Target, an Lrp/AsnC ligand binding domain-containing protein from a Nitrososphaerales archaeon: MVSAKRSSLDVGKLIRDDLNFNAIEVLGPFDVVVRADVKSPQDLWENYISLINSLPLVGSCTTFLSIFEKTKPIDQKPSAFILIDAAQSEHIEIQDEIFRMKEVQKVDIVLGTYDIIAEVTANSIPDLFQVVRRVMNVSKNILRTVTMVAFSAK

Starting design, a 70-residue minibinder: DRRERDEIRLFVAMKAGPRTEAELIASLPDFALALYRAARYFPEWADEFLEAARSAMRRLFDQLRRDDRR

The predicted pose of the binder on its target:
């Protein structure tokens, strides 16, 4: 095992290789984002516990349940995840405005500590920051955002 | 529009570091609340969401009893 900064790469690899989940290493307040589809609430609970109990290098987790997804047909790897905290009455409108942006590939309305997760593909870090600025300007009812920039070991 | 899917999509954001039961326990109220809320969005699984929420809260209360019964 190496230093804590390399732990996100080690955790991501273990999740993909040993647990066969979609794991993406990120920079930000979190180190790895896992995307999963589950068949039932019991399966959801068991997968949540399995992830935490089987990974000795995972210190904490937070889980978001998607209740309404918009996804474009183009399969592009995300450059970033944007977590959005917004007033409840405008979630659909905010989702729709964000989804119209060409850089945005997926937008989920979620249940959890944030309200909306957007997946963004951008050709450069400056382009990504422009997308983040446009997201923040969609509505005055966006209360805060957090951006997690995706990376890979190679 | 209304949601139309056969599976539940989830995202799990993880912080790397030493595993800690305290961080797991601290996350359970928010997770249980999300499960309770989900019952309204997935009526065909409502009882199962409520049972999962009870399981999360049961684990929280079991841990609190072991550490310091209050």
């Amino acid at each position: 095992m190496v230093s804590a900064k390399r732990s996100s790469l080690d955790v991501g690899k273990l999740i993909r290789d040993d647990l066969n989940f979609n794991a993406i290493e990120v920079l930000g307040p979190f180190d790895v984002v896992v995307r999963a589809d589950v068949k039932s609430p019991q399966d959801l609970w068991e997968n949540y516990i399995s992830l935490i109990n089987s990974l000795p290098l995972v210190g904490s987790c937070t889980t978001f349940l998607s209740i309404f997804e918009k996804t474009k047909p183009i399969d592009q790897k995300p450059s970033a995840f944007i977590l959005i905290d917004a007033a409840q009455s405008e979630h659909i409108e905010i989702q729709d405005e964000i989804f119209r942006m060409k850089e945005v590939q997926k937008v989920d309305i979620v249940l959890g500590t944030y309200d909306i997760i957007a997946e963004v593909t951008a050709n450069s870090i400056p382009d990504l920051f422009q997308v983040v600025r446009r997201v923040m300007n969609v509505s005055k009812n966006i209360l805060r955002t957090v951006t997690m920039v995706a990376f890979s070991a190679k | 529009d209304r949601r139309e899917r056969d599976e539940i999509r989830l995202f799990v954001a993880m912080k790397a570091g030493p595993r800690t039961e305290a961080e797991l326990i601290a996350s359970l109220p928010d997770f249980a609340l999300a499960l309770y809320r989900a019952a309204r969005y997935f009526p065909e699984w409502a009882d199962e969401f409520l049972e999962a929420a009870r399981s999360a809260m049961r684990r929280l209360f079991d841990q609190l009893r072991r550490d310091d019964r209050r």

The site centred on two target strands, roughly D31 to V38 and G59 to S66. Binder residues 8 to 16 formed a strand that lay between them and made backbone hydrogen bonds to both. The binder's two helices covered the neighbouring surface, including the target's P41, W45 and L111.

All structures and outcomes here were computed, with each mutation's effect inferred from how a structure prediction model rated the interface. Mutations always refer to the binder, and each round was compared with the working design, the best found up to then.

Round 1, L10P/W45F, was predicted to be highly detrimental to binding. Binder L10 had paired with the backbone of target A36 and packed against V38 and L44, while binder W45 had rested on target P41. The variant could not be placed reliably on the target. Proline lacks an amide hydrogen and fits strands poorly, making it a plausible but unproven cause.

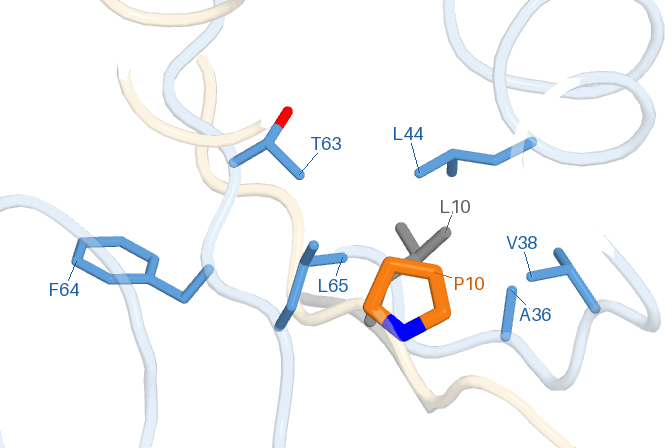
L10P near target A36, V38 and L44, with the old side chain gray, the new one orange and target residues blue. Here and below, any dashes link polar atoms that lie close in one sampled model; the text counts only contacts that most of the models share.

In round 2, predicted binding after V12L/A13F remained comparable. On the binder strand, A13 had touched only target F30 with its side chain, whereas phenylalanine also reached V33, F64, L83, I117 and M148. Leucine at 12 exchanged target L51 for V34 and Y48. Contacts from the binder's first helix to target S60 and Y48 disappeared, so gains and losses may have cancelled.

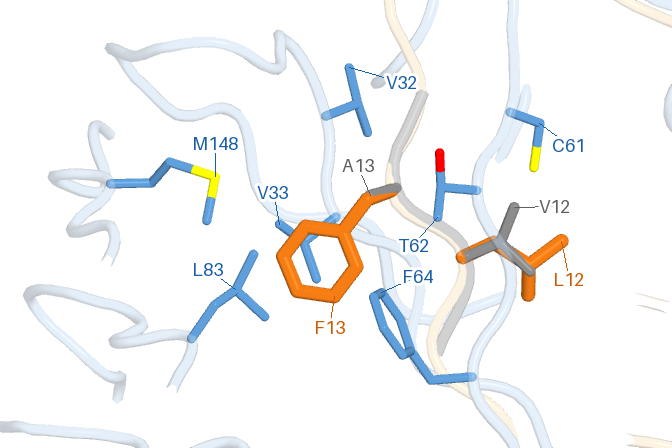
V12L and A13F with target V33, C61, F64, L83 and M148.

Round 3 tested A13F/R59W, and the variant's modelled binding was improved. Binder F13 filled the same hydrophobic pocket, now reaching target F81 too. In the second helix, binder R59 had only grazed the target, but tryptophan lay against target W45 and N53. Both mutations plausibly buried more nonpolar surface, though their shares could not be separated. Both entered the working design.

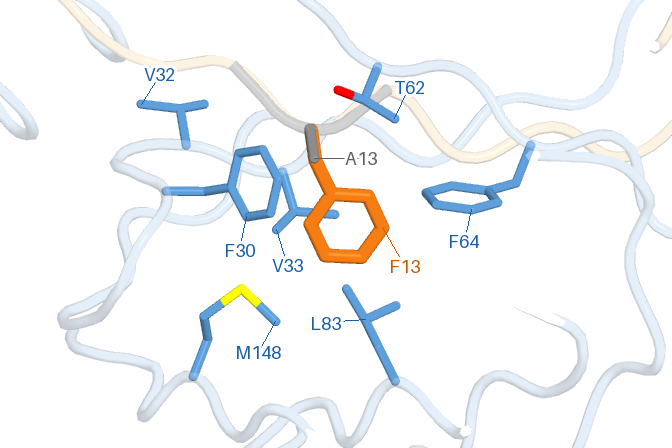
A13F among target F30, V33, F64, L83 and M148.

In round 4, the prediction placed Y41F/F49S below the working design. Binder residue 41 kept target I67 and L111 without its hydroxyl. Serine at 49 still touched target P41, but offered much less nonpolar surface than phenylalanine. Binder I8 also slipped off target V38, S40 and P41, suggesting that packing at this end of the strand had been disturbed.

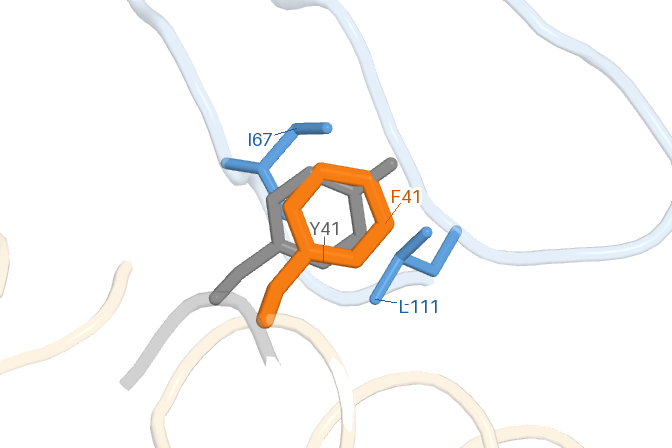
Y41F beside target I67 and L111.

Round 5, R3V/M14I, was not expected to alter binding appreciably. Binder position 3, in the opening loop, had no lasting target contact as either residue. Isoleucine at 14 preserved the backbone bonds to target D31 and V32 and the packing on I52 and V58, while losing I15 and V34. Methionine's extra reach appeared dispensable here, and the working design stayed as it was.

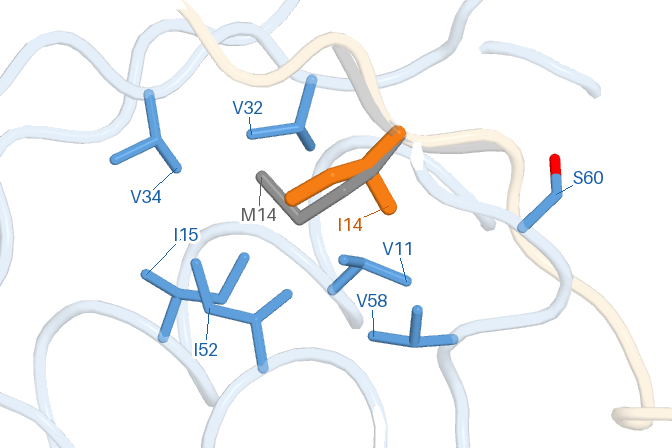
M14I with target I15, V32, V34, I52 and V58.

Round 6, A38Y/F49D, was predicted to be very harmful to binding. Binder A38, in the first helix, had sat just at the edge of target L65 and L111, and binder F49 had covered target P41. No trustworthy complex emerged. Tyrosine may have been too bulky for the space, or aspartate's charge unsuited to a nonpolar patch.

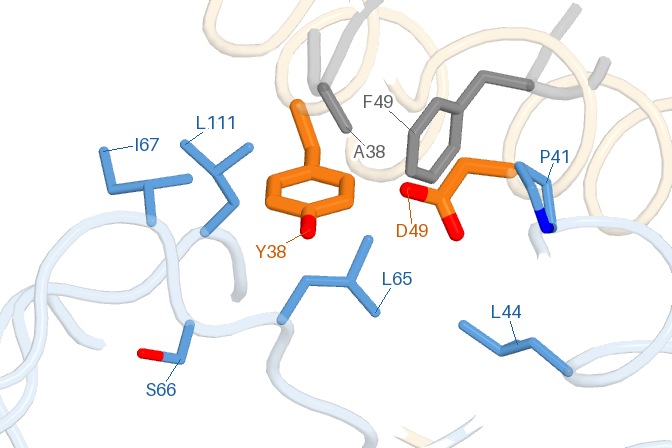
A38Y and F49D laid onto the earlier design's pose, near target P41, L65 and L111.

After R3V/A34T in round 7, computed binding improved. Position 3 again stayed clear of the target. In the first helix, binder A34 had touched only target L111, and threonine added L65 and G112. Binder R37 also gained a hydrogen bond to the G112 backbone, and binder F49 reached target L65. A slightly larger side chain at 34 seemed the likelier cause, although it was never tested alone. Both mutations were carried forward.

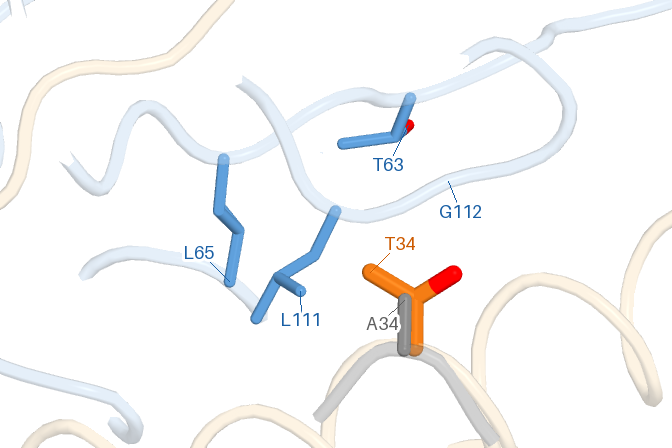
A34T with target T63, L65, L111 and G112.

Round 8 gave the E23Q/A56Y variant, whose predicted binding was impaired. Binder E23 had lain against target G59 and S60, while glutamine scarcely reached G59. Tyrosine at 56 touched target W45 as alanine had, but binder L28 and F31 lost their hold on that tryptophan. The larger ring may have crowded out its neighbours.

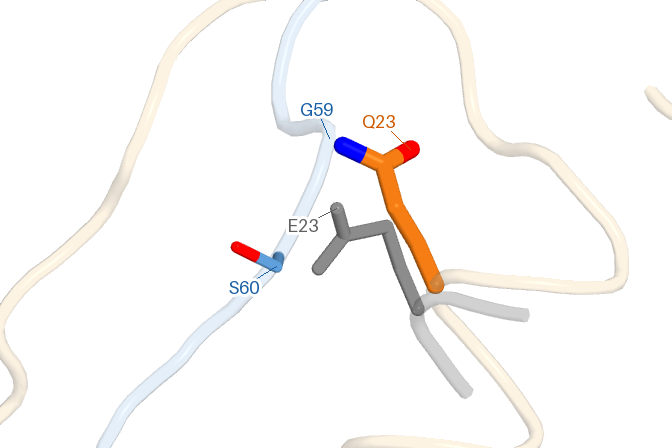
E23Q near target G59 and S60.

In round 9, F49Y/A52L fell below the working design in the prediction. Tyrosine at 49 kept target P41 and L65, but binder residue 52, once enlarged to leucine, moved from target P41 to W45. As in round 4, binder I8 lost target V38, S40 and P41. This corner seemed to accommodate changes in the second helix poorly.

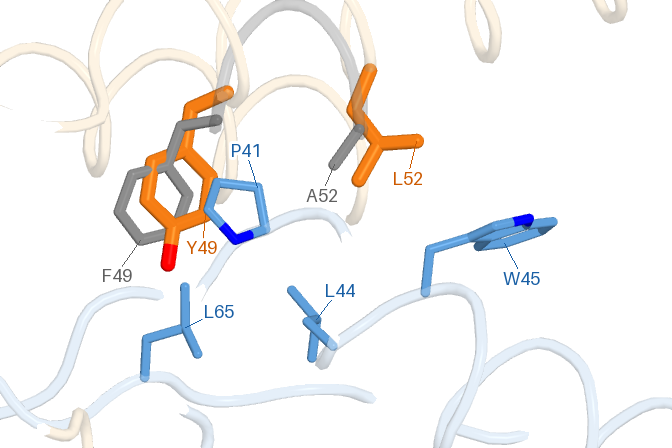
F49Y and A52L around target P41, L44, W45 and L65.

Round 10, F13W/M14F, sharply reduced predicted binding. Tryptophan at 13 gained target V26 and lost I117, while phenylalanine at 14 gained target V11 and C61 and lost V34. Backbone pairing survived, but binder L28 left target W45 and binder R37 lost its bond to target G112. The contact changes hardly explained so large a drop, though adjacent bulkier rings may have overfilled the site.

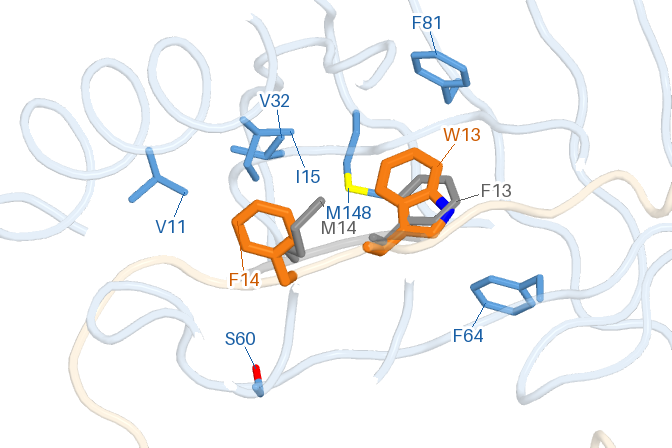
F13W and M14F with target V11, I15, V32, F64, F81 and M148.

Round 11, L10F/F11Y, was likely neutral for binding, according to the model. Phenylalanine at 10 kept leucine's partners and added target Y48. Tyrosine at 11 exchanged target D108 and V110 for F81 and E119, forming a hydrogen bond with the glutamate. Binder I8, however, lost its packing on target V38 and S40, perhaps offsetting the gains. The pair was not kept.

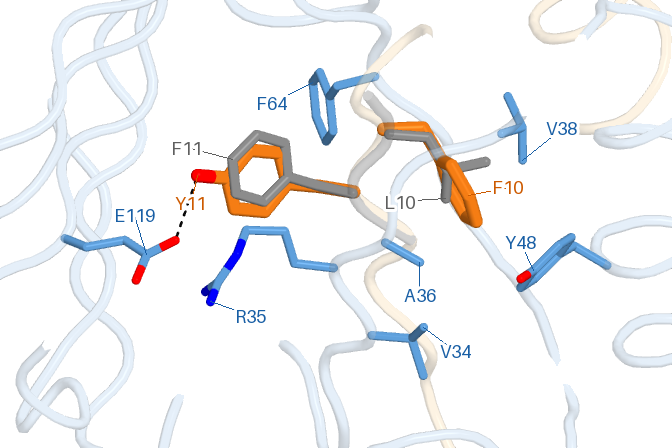
L10F and F11Y with target R35, V38, Y48, F64 and E119.

In round 12, modelled binding after I8F/F11Y improved. Binder Y11 again bonded to target E119, a natural acceptor for a tyrosine hydroxyl. At the start of the strand, phenylalanine at 8 held target V38 and S40 and exchanged P41 for L65. Binder R9 gave up its salt bridge to target E69 and hydrogen-bonded to T71. Since F11Y had also appeared in a neutral pair, its partner mutation probably mattered. Both joined the working design.

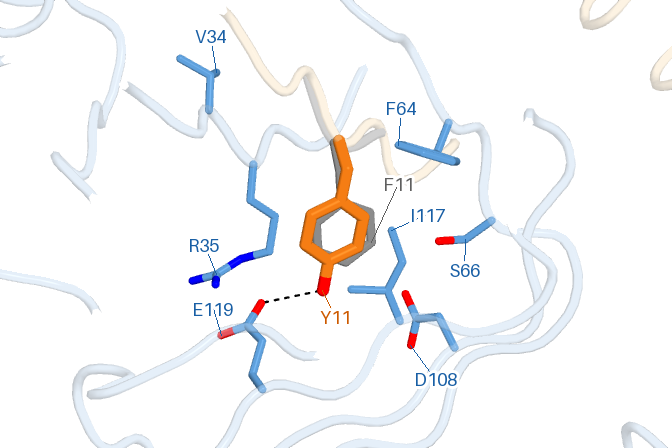
F11Y among target R35, F64, I117 and E119.

For F8V/M14I in round 13, predicted binding was impaired. Valine at 8 retained the backbone bond to target V38 and touched L65, but no longer packed on V38 or S40. Isoleucine at 14 lost target I15, V33, V34 and C61. Because M14I had been tolerated in round 5, the smaller residue at 8 was the stronger suspect.

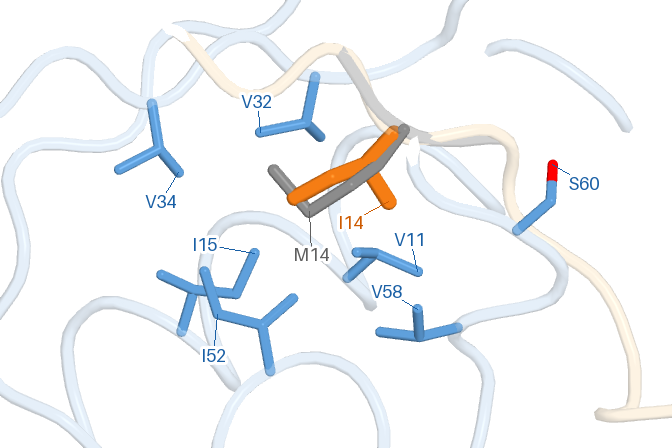
M14I beside target I15, V32, V34, I52 and V58.

Round 14 returned to L10P/W45F, and the prediction put it below the working design. This time a complex formed. Binder P10 kept a backbone bond to target A36 but lost leucine's reach to Y48 and I49, and binder F45 kept target P41 but lost S40. The mutations adopted since round 1 may have cushioned the damage.

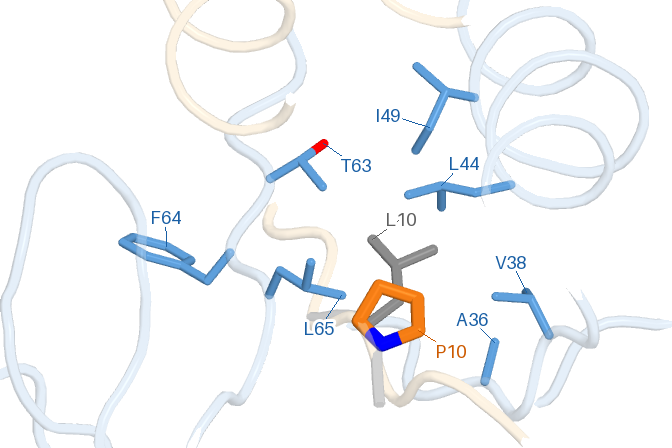
L10P with target A36, V38, L44 and I49.

In round 15, L10P/A52S was expected to reduce binding. Proline again fell short of target Y48 and I49. Serine at 52 stayed on target P41 and added hydrogen bonds to the backbone of P41 and Q42, without rescuing the variant. Proline at 10 had now done badly with different partners, which pointed to it as a liability.

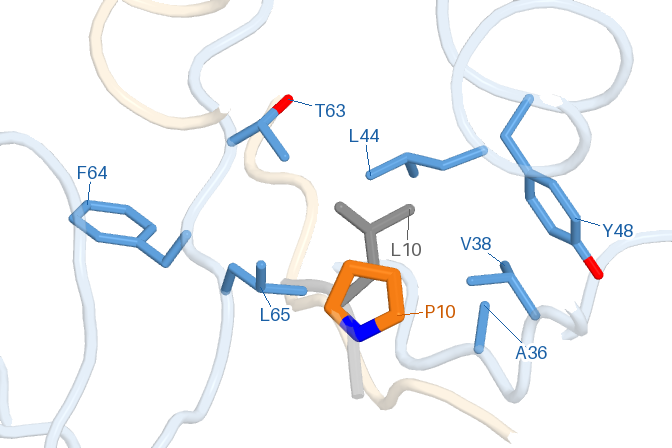
L10P near target A36, V38, L44 and Y48.

Round 16, M14I/K15R, was predicted to be roughly neutral for binding. Isoleucine again covered less of the target than methionine. Arginine at 15 lost lysine's contact with target F30 but kept the backbone bonds to G59 and S60. Backbone pairing may have mattered more here than the exact side chains. Neither mutation was adopted.

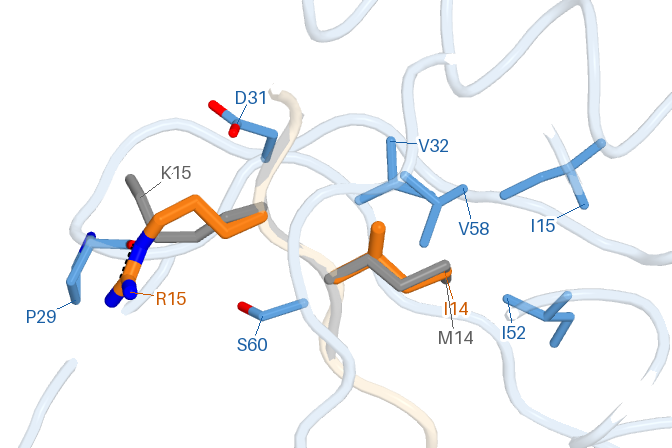
M14I and K15R with target D31, V32, V58 and S60.

In round 17, computed binding after F8V/W59R deteriorated greatly. Valine at 8 again lost packing on target V38 and S40, and arginine at 59 touched target W45 but not N53. The fall exceeded that of round 13, which also contained F8V, suggesting that tryptophan at 59 made a real contribution to the modelled interface.

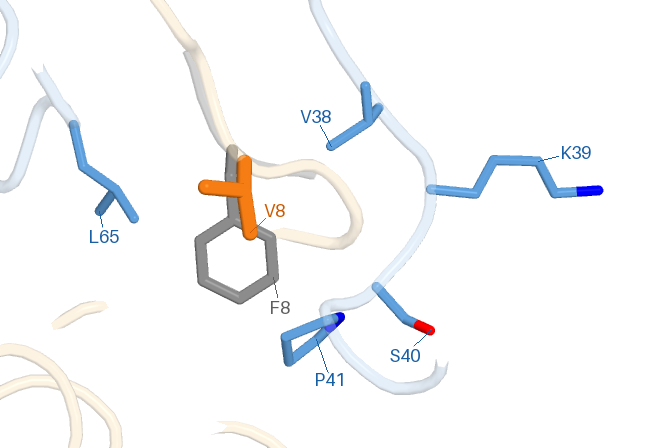
F8V near target V38, S40, P41 and L65.

The best design overall came from round 12 and carried R3V/I8F/F11Y/A13F/A34T/R59W. Its interface was modelled with confidence, and its predicted binding was far better than that of the start.

Final design: DRVERDEFRLYVFMKAGPRTEAELIASLPDFALTLYRAARYFPEWADEFLEAARSAMRWLFDQLRRDDRR

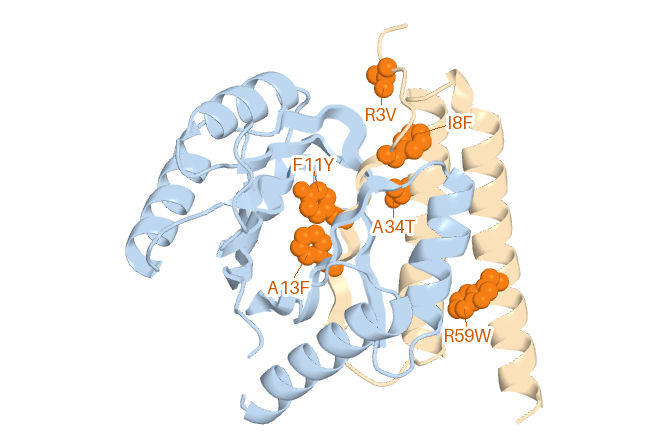
The final complex, with the target pale blue, the binder pale orange and side chains that differ from the start as orange spheres.

For this target, the predictions favored a binder strand paired along both edges and anchored by fitted hydrophobic side chains. They favored phenylalanine at binder position 8 against target V38 and L65, leucine or a tolerated phenylalanine at 10, and tyrosine at 11 facing target E119. Phenylalanine at 13 suited the pocket lined by target F30, F64 and M148, while 14 accepted methionine or isoleucine. On the binder's helices, the favored set was threonine at 34 near target L111, phenylalanine at 49 over target P41, and tryptophan at 59 against target W45.

The predictions disfavored variants with proline at 10, valine at 8, larger rings at both 13 and 14, polar replacements at 49, or bulk in place of the alanines at 38, 52 and 56. Because mutations always came in pairs, each single-position preference remained an inference.